Scientist: The target is a general stress protein FMN-binding split barrel domain-containing protein from Pseudomonadota, and the binder is a 76-residue minibinder.
Target sequence: MPAPQELEAKFWKALKSDRTMMLGLDGVADGHAQPMTGLTDGDGTHGPIWFFTTRDNGLVRAMRESHRAIAHFTAKGHDLFATVHGDLRIEPDRAMVDRLWNPFVAAWFEGGKDDPLLQLIRLDAEHAQIWLDEKSLFAGAKMLMGLGDPKQDYRDKVADVTLS
Starting binder: SVEADASKAFEKYKTAKSKQAFVKKYMKEHKLSPAQRRLAEVLLEAAEKYKQGERDPNPSPLFDMFLELQEEIAAE

In silico complex, binder last:
Amino acid sequence: MPAPQELEAKFWKALKSDRTMMLGLDGVADGHAQPMTGLTDGDGTHGPIWFFTTRDNGLVRAMRESHRAIAHFTAKGHDLFATVHGDLRIEPDRAMVDRLWNPFVAAWFEGGKDDPLLQLIRLDAEHAQIWLDEKSLFAGAKMLMGLGDPKQDYRDKVADVTLS
Amino acid sequence: SVEADASKAFEKYKTAKSKQAFVKKYMKEHKLSPAQRRLAEVLLEAAEKYKQGERDPNPSPLFDMFLELQEEIAAE
């Protein structure tokens, strides 16, 4: 098992690359989650996770100003899974809209950054439970050749990590 | 530079009456790398979804694809 700091770095690297999270509110709608594109700022090694959405989104309407949330993450290679916990809130700093703005987001908002439907929200990530499964091609080859011990491979991959 | 030209084009794109028409015209008037052309196609698809009534940029794999292509172009 890698050290907690190494696991955190692997999470942020995977999130920066793969981006999509399933985002839900604690105690709301049976925890039903929806896919959201997670954005990071700077070098992408820490900090809040931001999502562009609309005020009409059911999750946004349910969260009010802020709400406890869980964001679930599966890396595209299925080598990292995470549950990320924190407070989801409306981003209060308008400068963050400018920093994260891009041509793709602009296509959805005719009023631009002042569009009345535009909503930037942020998850202040506090901690995560991370499953690390480095069963990429190597583990797949072991299973194919009958060399792997599924019981061994299954049990050693979970850690709880505090996020910055 | 190519980055300065793209930045200037993005400013015009943001205020275009039809973002779809702007992108199509830009593709005809400029020589684009393969990654630049694919990124333009992603923006055209986003514009089409908007025309069809979609209003949330999530949960589109197009958003992820746009960001990947933007990084690829920046590395050129």

Colleague: The structures and the effects of each mutation are all computed, the effects from how well the modelled interface scores, and nothing here has been measured in an experiment.

Scientist: Take lysine 19 to tryptophan with aspartate 56 to alanine, both in the binder. Is it true, as a colleague of mine thinks, that this variant binds the target more poorly than the starting design?

Colleague: Yes, your colleague is right: binding is predicted to be far weaker. In the starting design, Lys19 on helix 2 packs against the target's Ala106 and Ala107. Asp56, in a loop, hydrogen-bonds to target Thr53 and Asn57 and packs on Thr53 and Thr54. The variant has no reliable modelled pose, so its new contacts can't be read. Alanine has no polar group to replace aspartate's hydrogen bonds, which may be part of the loss. The starting design stays the current lead.

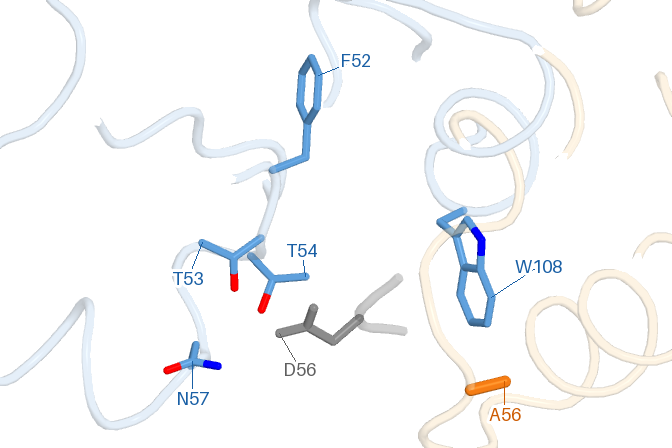
Aspartate 56 to alanine, laid onto the earlier design's pose, with the old side chain gray, the new one orange and target residues including Thr53, Thr54 and Asn57 blue. These views use one predicted model apiece and draw its polar contacts as dashes; the text goes by what most predictions agree on, which may be fewer bonds.

Scientist: Thinking about tyrosine 50 to aspartate, aspartate 56 to serine and glutamine 70 to asparagine for the binder. Worth it?

Colleague: Probably not; binding is predicted to fall a long way. Tyr50, on helix 3, packs on the target's Trp108 and Glu110 and hydrogen-bonds to Glu110. Gln70 has only marginal contact with target Pro103. Again the model doesn't settle on a pose. Asp50 would put a negative charge near negatively charged Glu110, a likely source of repulsion. Serine 56 keeps a polar group but is shorter than aspartate. The three mutations can't be separated, and the lead is unchanged.

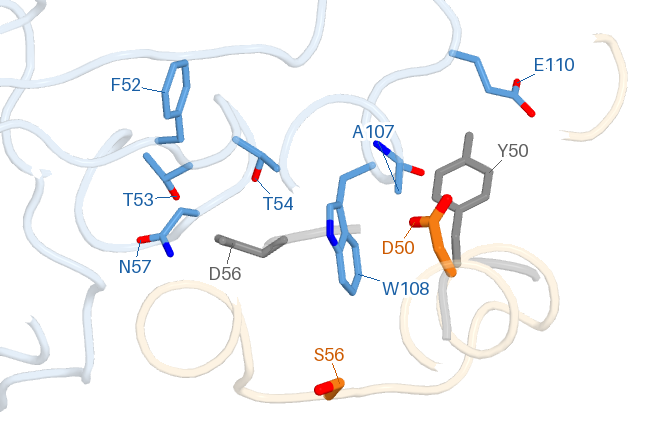
Aspartate 56 to serine and tyrosine 50 to aspartate, laid onto the earlier design's pose, near target Thr53, Asn57, Trp108 and Glu110.

Scientist: If phenylalanine 10 becomes asparagine and phenylalanine 63 becomes tyrosine, does the binder become less sticky toward the target?

Colleague: Yes, less sticky, by a plain margin in the predictions. Phe10, on helix 1, packs on target Trp101, Asn102 and Pro103; Asn10 keeps only Pro103. Phe63, on helix 4, packs on target Thr37, Leu39, Phe104 and Val105, and Tyr63 loses Leu39. Binder Lys14 picks up packing on Trp101, evidently not enough to compensate. A small polar side chain probably covers this largely hydrophobic patch less well than phenylalanine does. The lead stands.

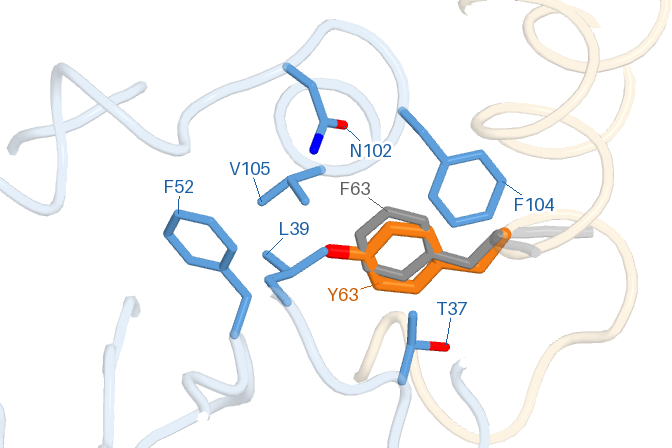
Phenylalanine 63 to tyrosine, beside target Thr37, Leu39, Phe104 and Val105.

Scientist: Does the variant with lysine 19 to glutamine, asparagine 58 to serine and phenylalanine 63 to aspartate enhance binding to the target?

Colleague: No, it is predicted to reduce binding severely. Asn58 sits in a loop, where its side chain hydrogen-bonds to the backbone of target Thr37 and Phe52 and packs on Met36. Lys19 and Phe63 have the contacts already described. None of the replacements can be placed with confidence. The likeliest problem is Asp63, which would set a charge among the hydrophobic side chains of Leu39, Phe104 and Val105. The lead doesn't change.

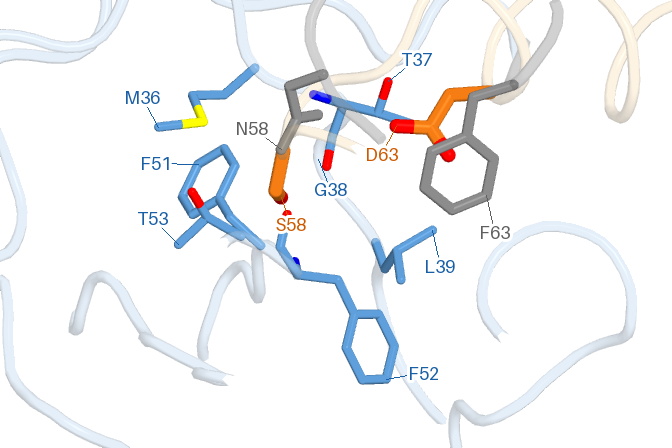
Phenylalanine 63 to aspartate and asparagine 58 to serine, laid onto the earlier design's pose, near target Met36, Thr37, Leu39 and Phe52.

Scientist: Next, leucine 43 to threonine, proline 57 to tyrosine and phenylalanine 66 to leucine. My colleague expects this variant to bind more poorly than the current lead. Is that so?

Colleague: It is, and the predicted drop is large. Leu43, on helix 3, packs on target Pro103 and Phe104. Pro57, in a loop, packs on Phe52, Trp108 and Phe109. Phe66, on helix 4, packs on Asn102, Pro103 and Phe104. With no trustworthy pose for the variant, blame can't be shared out. Threonine is smaller and more polar than leucine, so it probably suits Pro103 and Phe104 less. The lead is kept.

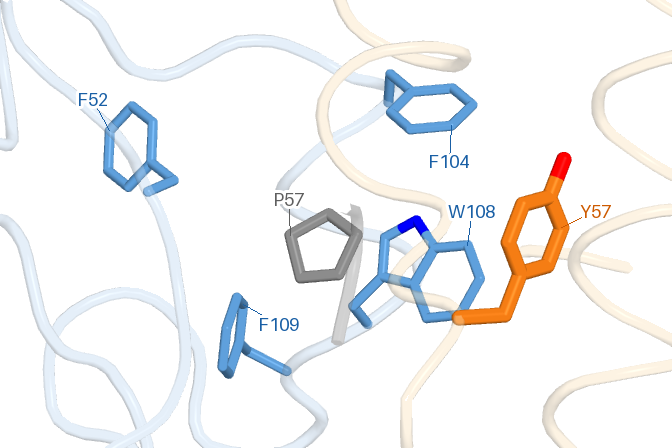
Proline 57 to tyrosine, laid onto the earlier design's pose, with target Phe52, Trp108 and Phe109.

Scientist: What about aspartate 64 to asparagine, phenylalanine 66 to tyrosine and leucine 67 to lysine, all on helix 4? Worth trying?

Colleague: Probably not; binding is predicted to be plainly weaker. Asp64 forms salt bridges with the target's Arg19 and Lys76. Asn64 instead hydrogen-bonds to Arg19 and packs on Asp18. Tyr66 keeps all of Phe66's contacts, and Lys67 still packs on Arg19, as Leu67 did. That last pairing brings two positive charges together, which plausibly costs binding. The lead remains the starting design.

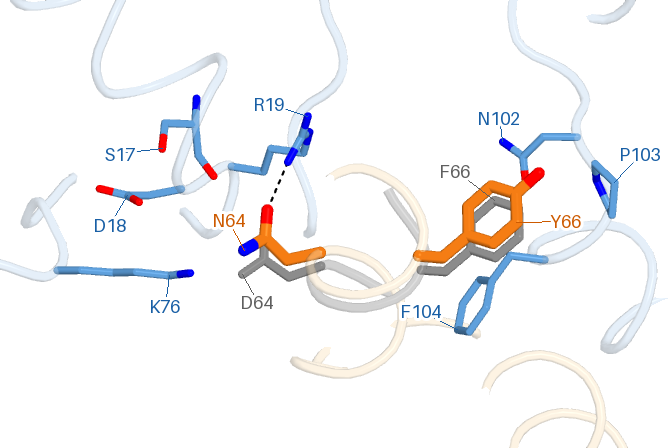
Aspartate 64 to asparagine and phenylalanine 66 to tyrosine, near target Asp18, Arg19, Lys76, Pro103 and Phe104.

Scientist: And with lysine 49 to methionine plus phenylalanine 66 to leucine, does the binder lose stickiness toward the target?

Colleague: Yes, a great deal of it, according to the predictions. Lys49, on helix 3, packs on target Trp108, while Phe66 covers Asn102, Pro103 and Phe104. The variant's pose is too uncertain to show what replaces them. Leucine lacks the aromatic ring that Phe66 lays against Pro103 and Phe104, a possible reason, though Met49 may contribute. The lead holds.

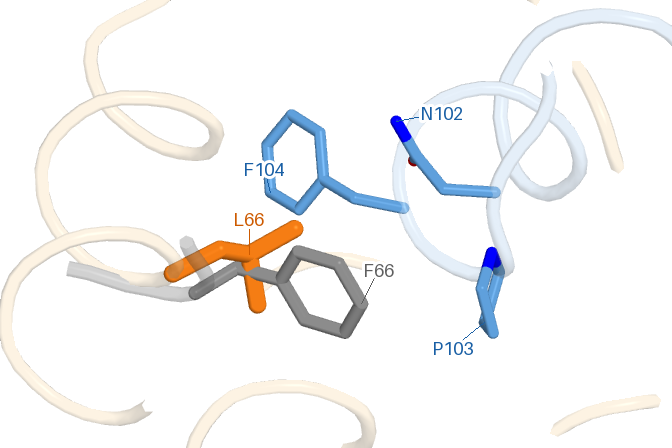
Phenylalanine 66 to leucine, laid onto the earlier design's pose, with target Asn102, Pro103 and Phe104.

Scientist: Does lysine 14 to glutamate with glutamine 70 to leucine enhance binding?

Colleague: No, it is predicted to reduce binding sharply. Lys14, in a loop, lies close to the target's Lys113, a pairing of like charges, so glutamate might look like an improvement. Gln70 only grazes Pro103. The contacts don't explain the loss, and the variant has no dependable pose to consult. The lead is unaltered.

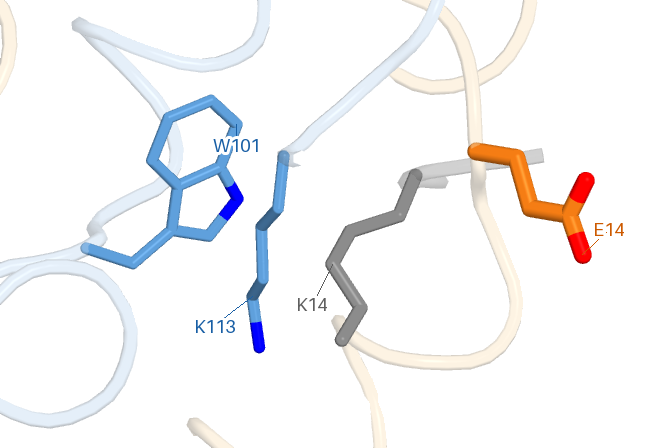
Lysine 14 to glutamate, laid onto the earlier design's pose, near target Trp101 and Lys113.

Scientist: Now methionine 65 to glutamate and leucine 67 to phenylalanine, on helix 4. Is my colleague right that this variant binds more poorly than the current lead?

Colleague: No, it is predicted to bind more strongly, by a plain margin. Leu67 packs on target Arg19 alone; Phe67 packs on Arg19 and Leu39. Residue 65 has no steady target contact before or after. Elsewhere, Tyr13's side chain gains a hydrogen bond to the backbone of Ala107, Leu43 reaches Ala107 and Tyr50 reaches Phe109. In exchange, Ala46 loses Trp108, Tyr50 its hydrogen bond to Glu110, and Phe63 its packing on Leu39. The larger hydrophobic surface of Phe67 may help, but the pair was not split. Both mutations are carried forward in the new lead.

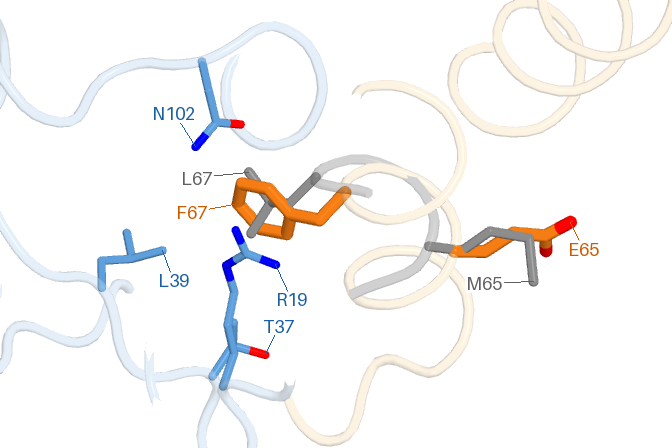
Leucine 67 to phenylalanine and methionine 65 to glutamate, near target Arg19, Thr37 and Leu39.

Scientist: On that lead, I'm considering serine 7 to alanine, lysine 31 to proline and aspartate 64 to asparagine. Worth it?

Colleague: Not for binding; essentially no change is predicted. Residues 7 and 31 have no steady target contact in either version. Asp64 now hydrogen-bonds to target Thr20, whereas Asn64 hydrogen-bonds to Asp18 and to the backbone of Arg19. Ser60 gains packing on Trp108, while Glu71 loses its salt bridge with Arg19. One set of polar contacts seems to have been exchanged for another of similar value. These mutations are not carried forward.

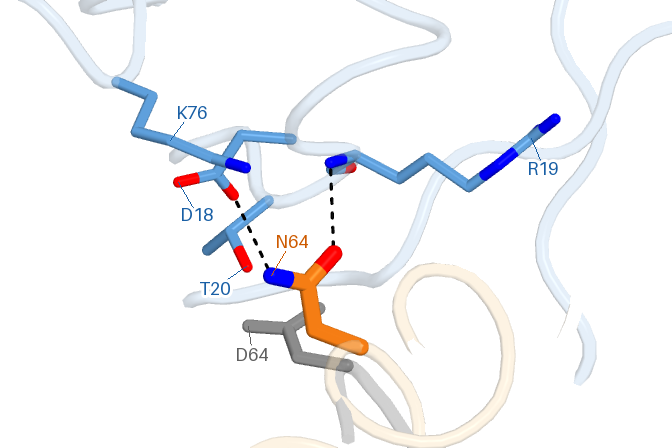
Aspartate 64 to asparagine, near target Asp18, Arg19, Thr20 and Lys76.

Scientist: With asparagine 58 to lysine and phenylalanine 67 to methionine, is the binder less sticky?

Colleague: Yes, far less sticky in the predictions. Lys58 loses Asn58's packing on target Met36 and its hydrogen bonds to the backbone of Thr37 and Phe52, leaving only faint contact with Thr37 and Trp108. Met67 keeps Arg19 but drops Leu39. Pro57 and Pro59 gain some packing on Thr53, Thr20 and Met36, while Tyr13, Leu43 and Tyr50 give up the contacts they had just gained. Losing Asn58's hydrogen bonds is a likely part of the cost. The lead keeps Asn58 and Phe67.

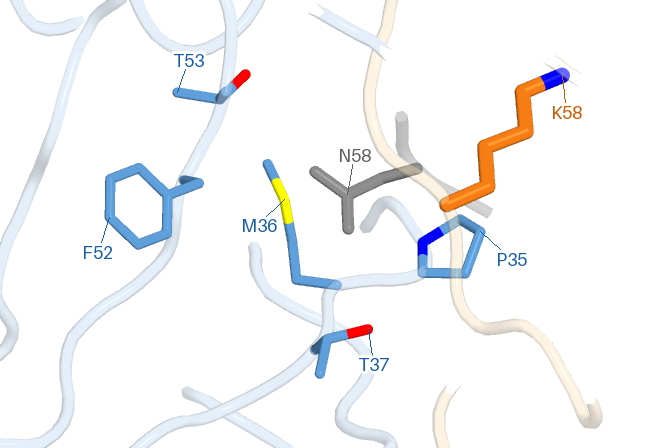
Asparagine 58 to lysine, near target Met36, Thr37, Phe52 and Thr53.

Scientist: Does alanine 46 to glycine with phenylalanine 63 to leucine enhance binding?

Colleague: No, a large reduction is predicted. Ala46, on helix 3, packs on target Phe104, and Phe63 packs on Thr37, Phe104 and Val105. No clear pose emerges for the variant. Both replacements are smaller, so they probably fill less of the space around Phe104. The lead stays put.

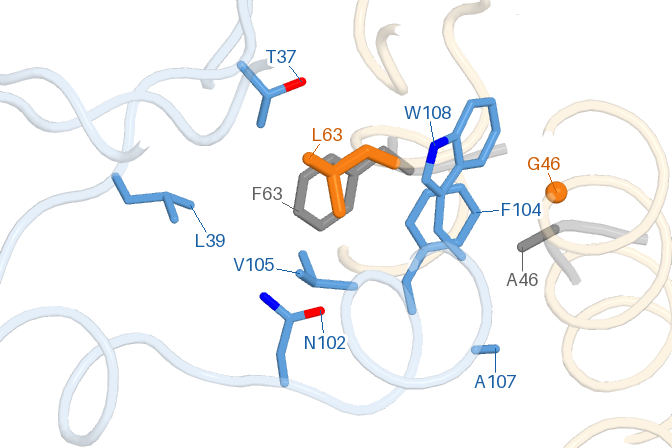
Phenylalanine 63 to leucine and alanine 46 to glycine, near target Thr37, Phe104 and Val105.

Scientist: Going the other way in size, alanine 46 to tyrosine, with proline 59 to valine: does this one bind more poorly than the current lead, as my colleague thinks?

Colleague: Yes, much more poorly, by prediction. Ala46 sits against Phe104, and Pro59, in a loop, packs on target Pro35. The model gives no pose worth interpreting. Tyrosine is far bulkier than alanine and may not fit so close to Phe104, but Val59 could also matter. The lead is the same.

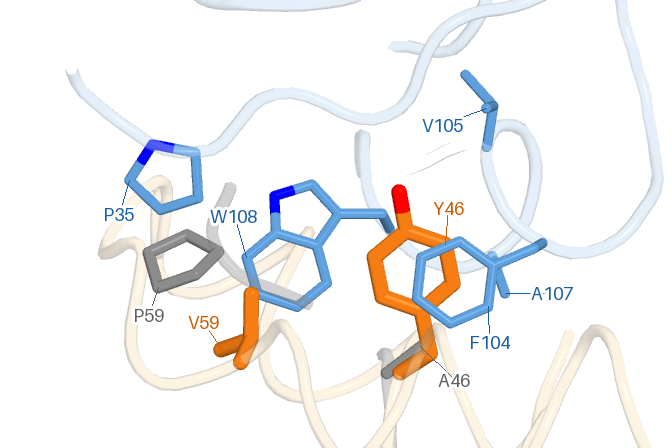
Alanine 46 to tyrosine and proline 59 to valine, laid onto the earlier design's pose, near target Pro35, Phe104 and Trp108.

Scientist: Phenylalanine 10 to valine, valine 42 to aspartate and arginine 55 to phenylalanine. Worth it?

Colleague: Probably not; a steep fall in binding is predicted. Phe10 packs on target Asn102 and Pro103, and Val42, on helix 3, packs on Phe104. Arg55, in a loop, forms a salt bridge with the target's own Asp56, packs on target Leu117 and hydrogen-bonds to Trp108 through its backbone. What the new residues would touch is unclear. A charged Asp42 facing Phe104 is a plausible culprit among three. The lead is retained.

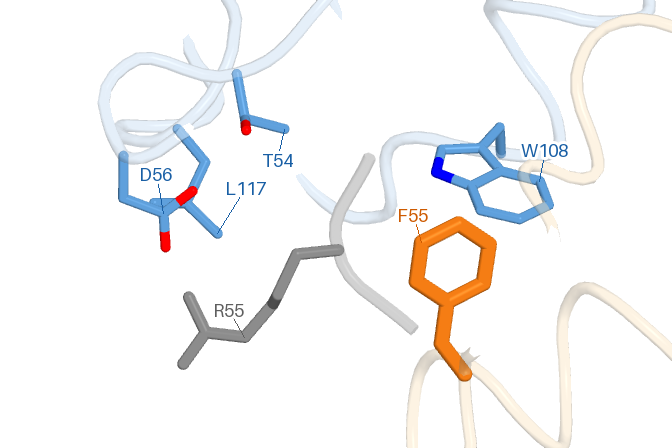
Arginine 55 to phenylalanine, laid onto the earlier design's pose, near target Asp56, Trp108 and Leu117.

Scientist: If phenylalanine 10 becomes methionine, leucine 43 phenylalanine and arginine 55 leucine, does the binder become less sticky?

Colleague: Yes, and by a wide predicted margin. Leu43 packs on target Pro103, Phe104 and Ala107 in the lead; Phe10 and Arg55 are as just described. The modelled pose is again unreliable. Leucine has no charge with which to hold Arg55's salt bridge to target Asp56, and that may contribute. The lead is not replaced.

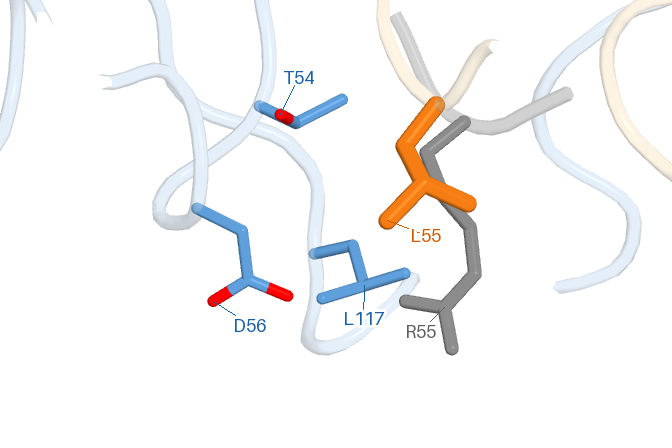
Arginine 55 to leucine, near target Thr54, Asp56 and Leu117.

Scientist: Does phenylalanine 10 to tyrosine, with glutamate 54 to glycine and glutamate 68 to glutamine, enhance binding?

Colleague: No, binding is predicted to drop heavily. Tyr10 keeps Pro103 but loses Asn102. Glu54, in a loop, packs on target Trp108, and Gly54 has no steady contact. Glu68, on helix 4, forms a salt bridge with target Lys76; Gln68 is neutral and loses it, which probably hurts. The shares of the three remain unknown, and the lead stays.

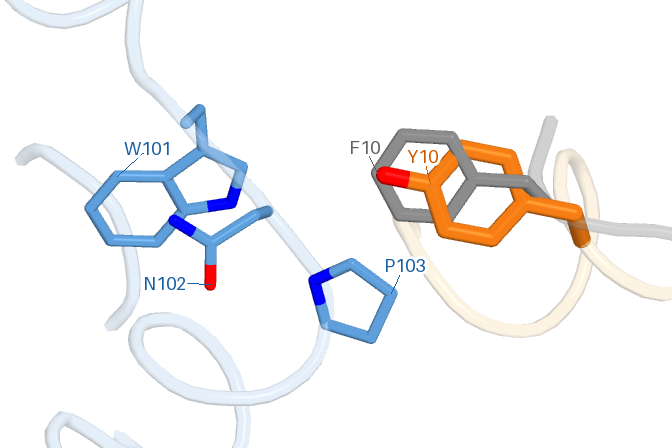
Phenylalanine 10 to tyrosine, near target Trp101, Asn102 and Pro103.

Scientist: Alanine 46 to methionine and proline 57 to methionine: is my colleague right to expect poorer binding than the current lead?

Colleague: Yes, the prediction is for much poorer binding. Ala46 packs on Phe104, and Pro57 on target Trp108 and Phe109. The variant can't be placed convincingly. Methionine is longer than alanine, so crowding at Phe104 is possible, but Met57 is an equally open suspect. The lead carries on.

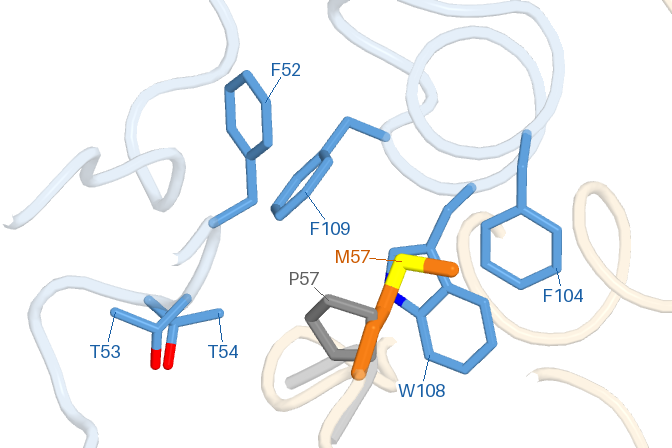
Proline 57 to methionine, laid onto the earlier design's pose, near target Phe52, Trp108 and Phe109.

Scientist: Glutamate 3 to isoleucine, glutamate 54 to alanine and aspartate 64 to asparagine. Worth it?

Colleague: Probably, yes. A plain gain in binding is predicted. Glu3, on helix 1, has no steady target contact, whereas Ile3 packs on Pro103. Ala54 has little left of Glu54's packing on Trp108. Asn64 keeps the hydrogen bond to Thr20, adds one to Asp18 and one to the backbone of Arg19, and packs on Asp18. Ala6 now packs on Pro103, Phe10 swaps Asn102 for Ala106, and Ala16's backbone hydrogen-bonds to Glu110. Tyr13 loses its packing on Pro103 and its hydrogen bond to that residue's backbone. Hydrophobic Ile3 against Pro103 may well help, though no variant isolates it. All three mutations join the lead.

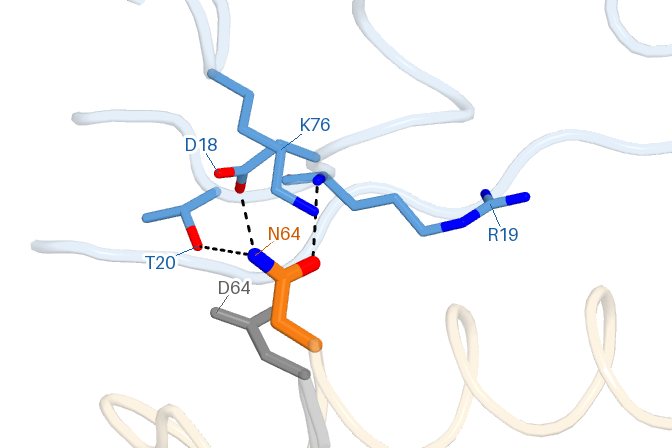
Aspartate 64 to asparagine, near target Asp18, Arg19, Thr20 and Lys76.

Scientist: Which design comes out best overall, and what does this target want from a binder?

Colleague: That last variant is the best, predicted to bind far better than the starting design. It carries Ile3, Ala54, Asn64, Glu65 and Phe67.
Final binder: SVIADASKAFEKYKTAKSKQAFVKKYMKEHKLSPAQRRLAEVLLEAAEKYKQGARDPNPSPLFNEFFELQEEIAAE

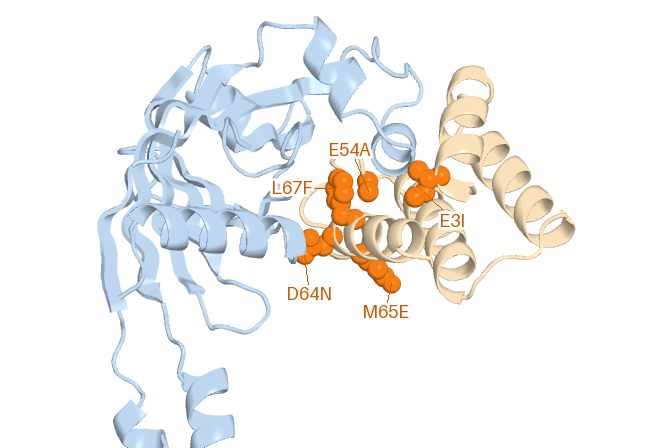
The whole final complex, with the target pale blue, the binder pale orange and the side chains that differ from the start as orange spheres.

Colleague: The predictions favor a hydrophobic face against target Pro103, Phe104 and Trp108. Phenylalanine looks best kept at binder positions 10, 63 and 66, with Leu43 and Val42 beside them; every variant changing any of these is predicted to be worse, though always in combination. Position 46 seems to want alanine, since glycine, methionine and tyrosine all appear in losing sets. Pro57 also looks worth keeping. At position 67, phenylalanine is favored, while lysine beside target Arg19 is a doubtful choice.

Around that face, polar side chains need to match their partners: Asp56 for Thr53 and Asn57, Asn58 for the backbone of Thr37 and Phe52, Arg55 for the target's Asp56, and Glu68 for Lys76. Position 64 tolerates aspartate or asparagine. What to avoid is charge placed against Phe104, and the loss of those polar partners. Because the mutations came in groups, each of these lessons is a lean, not a proof.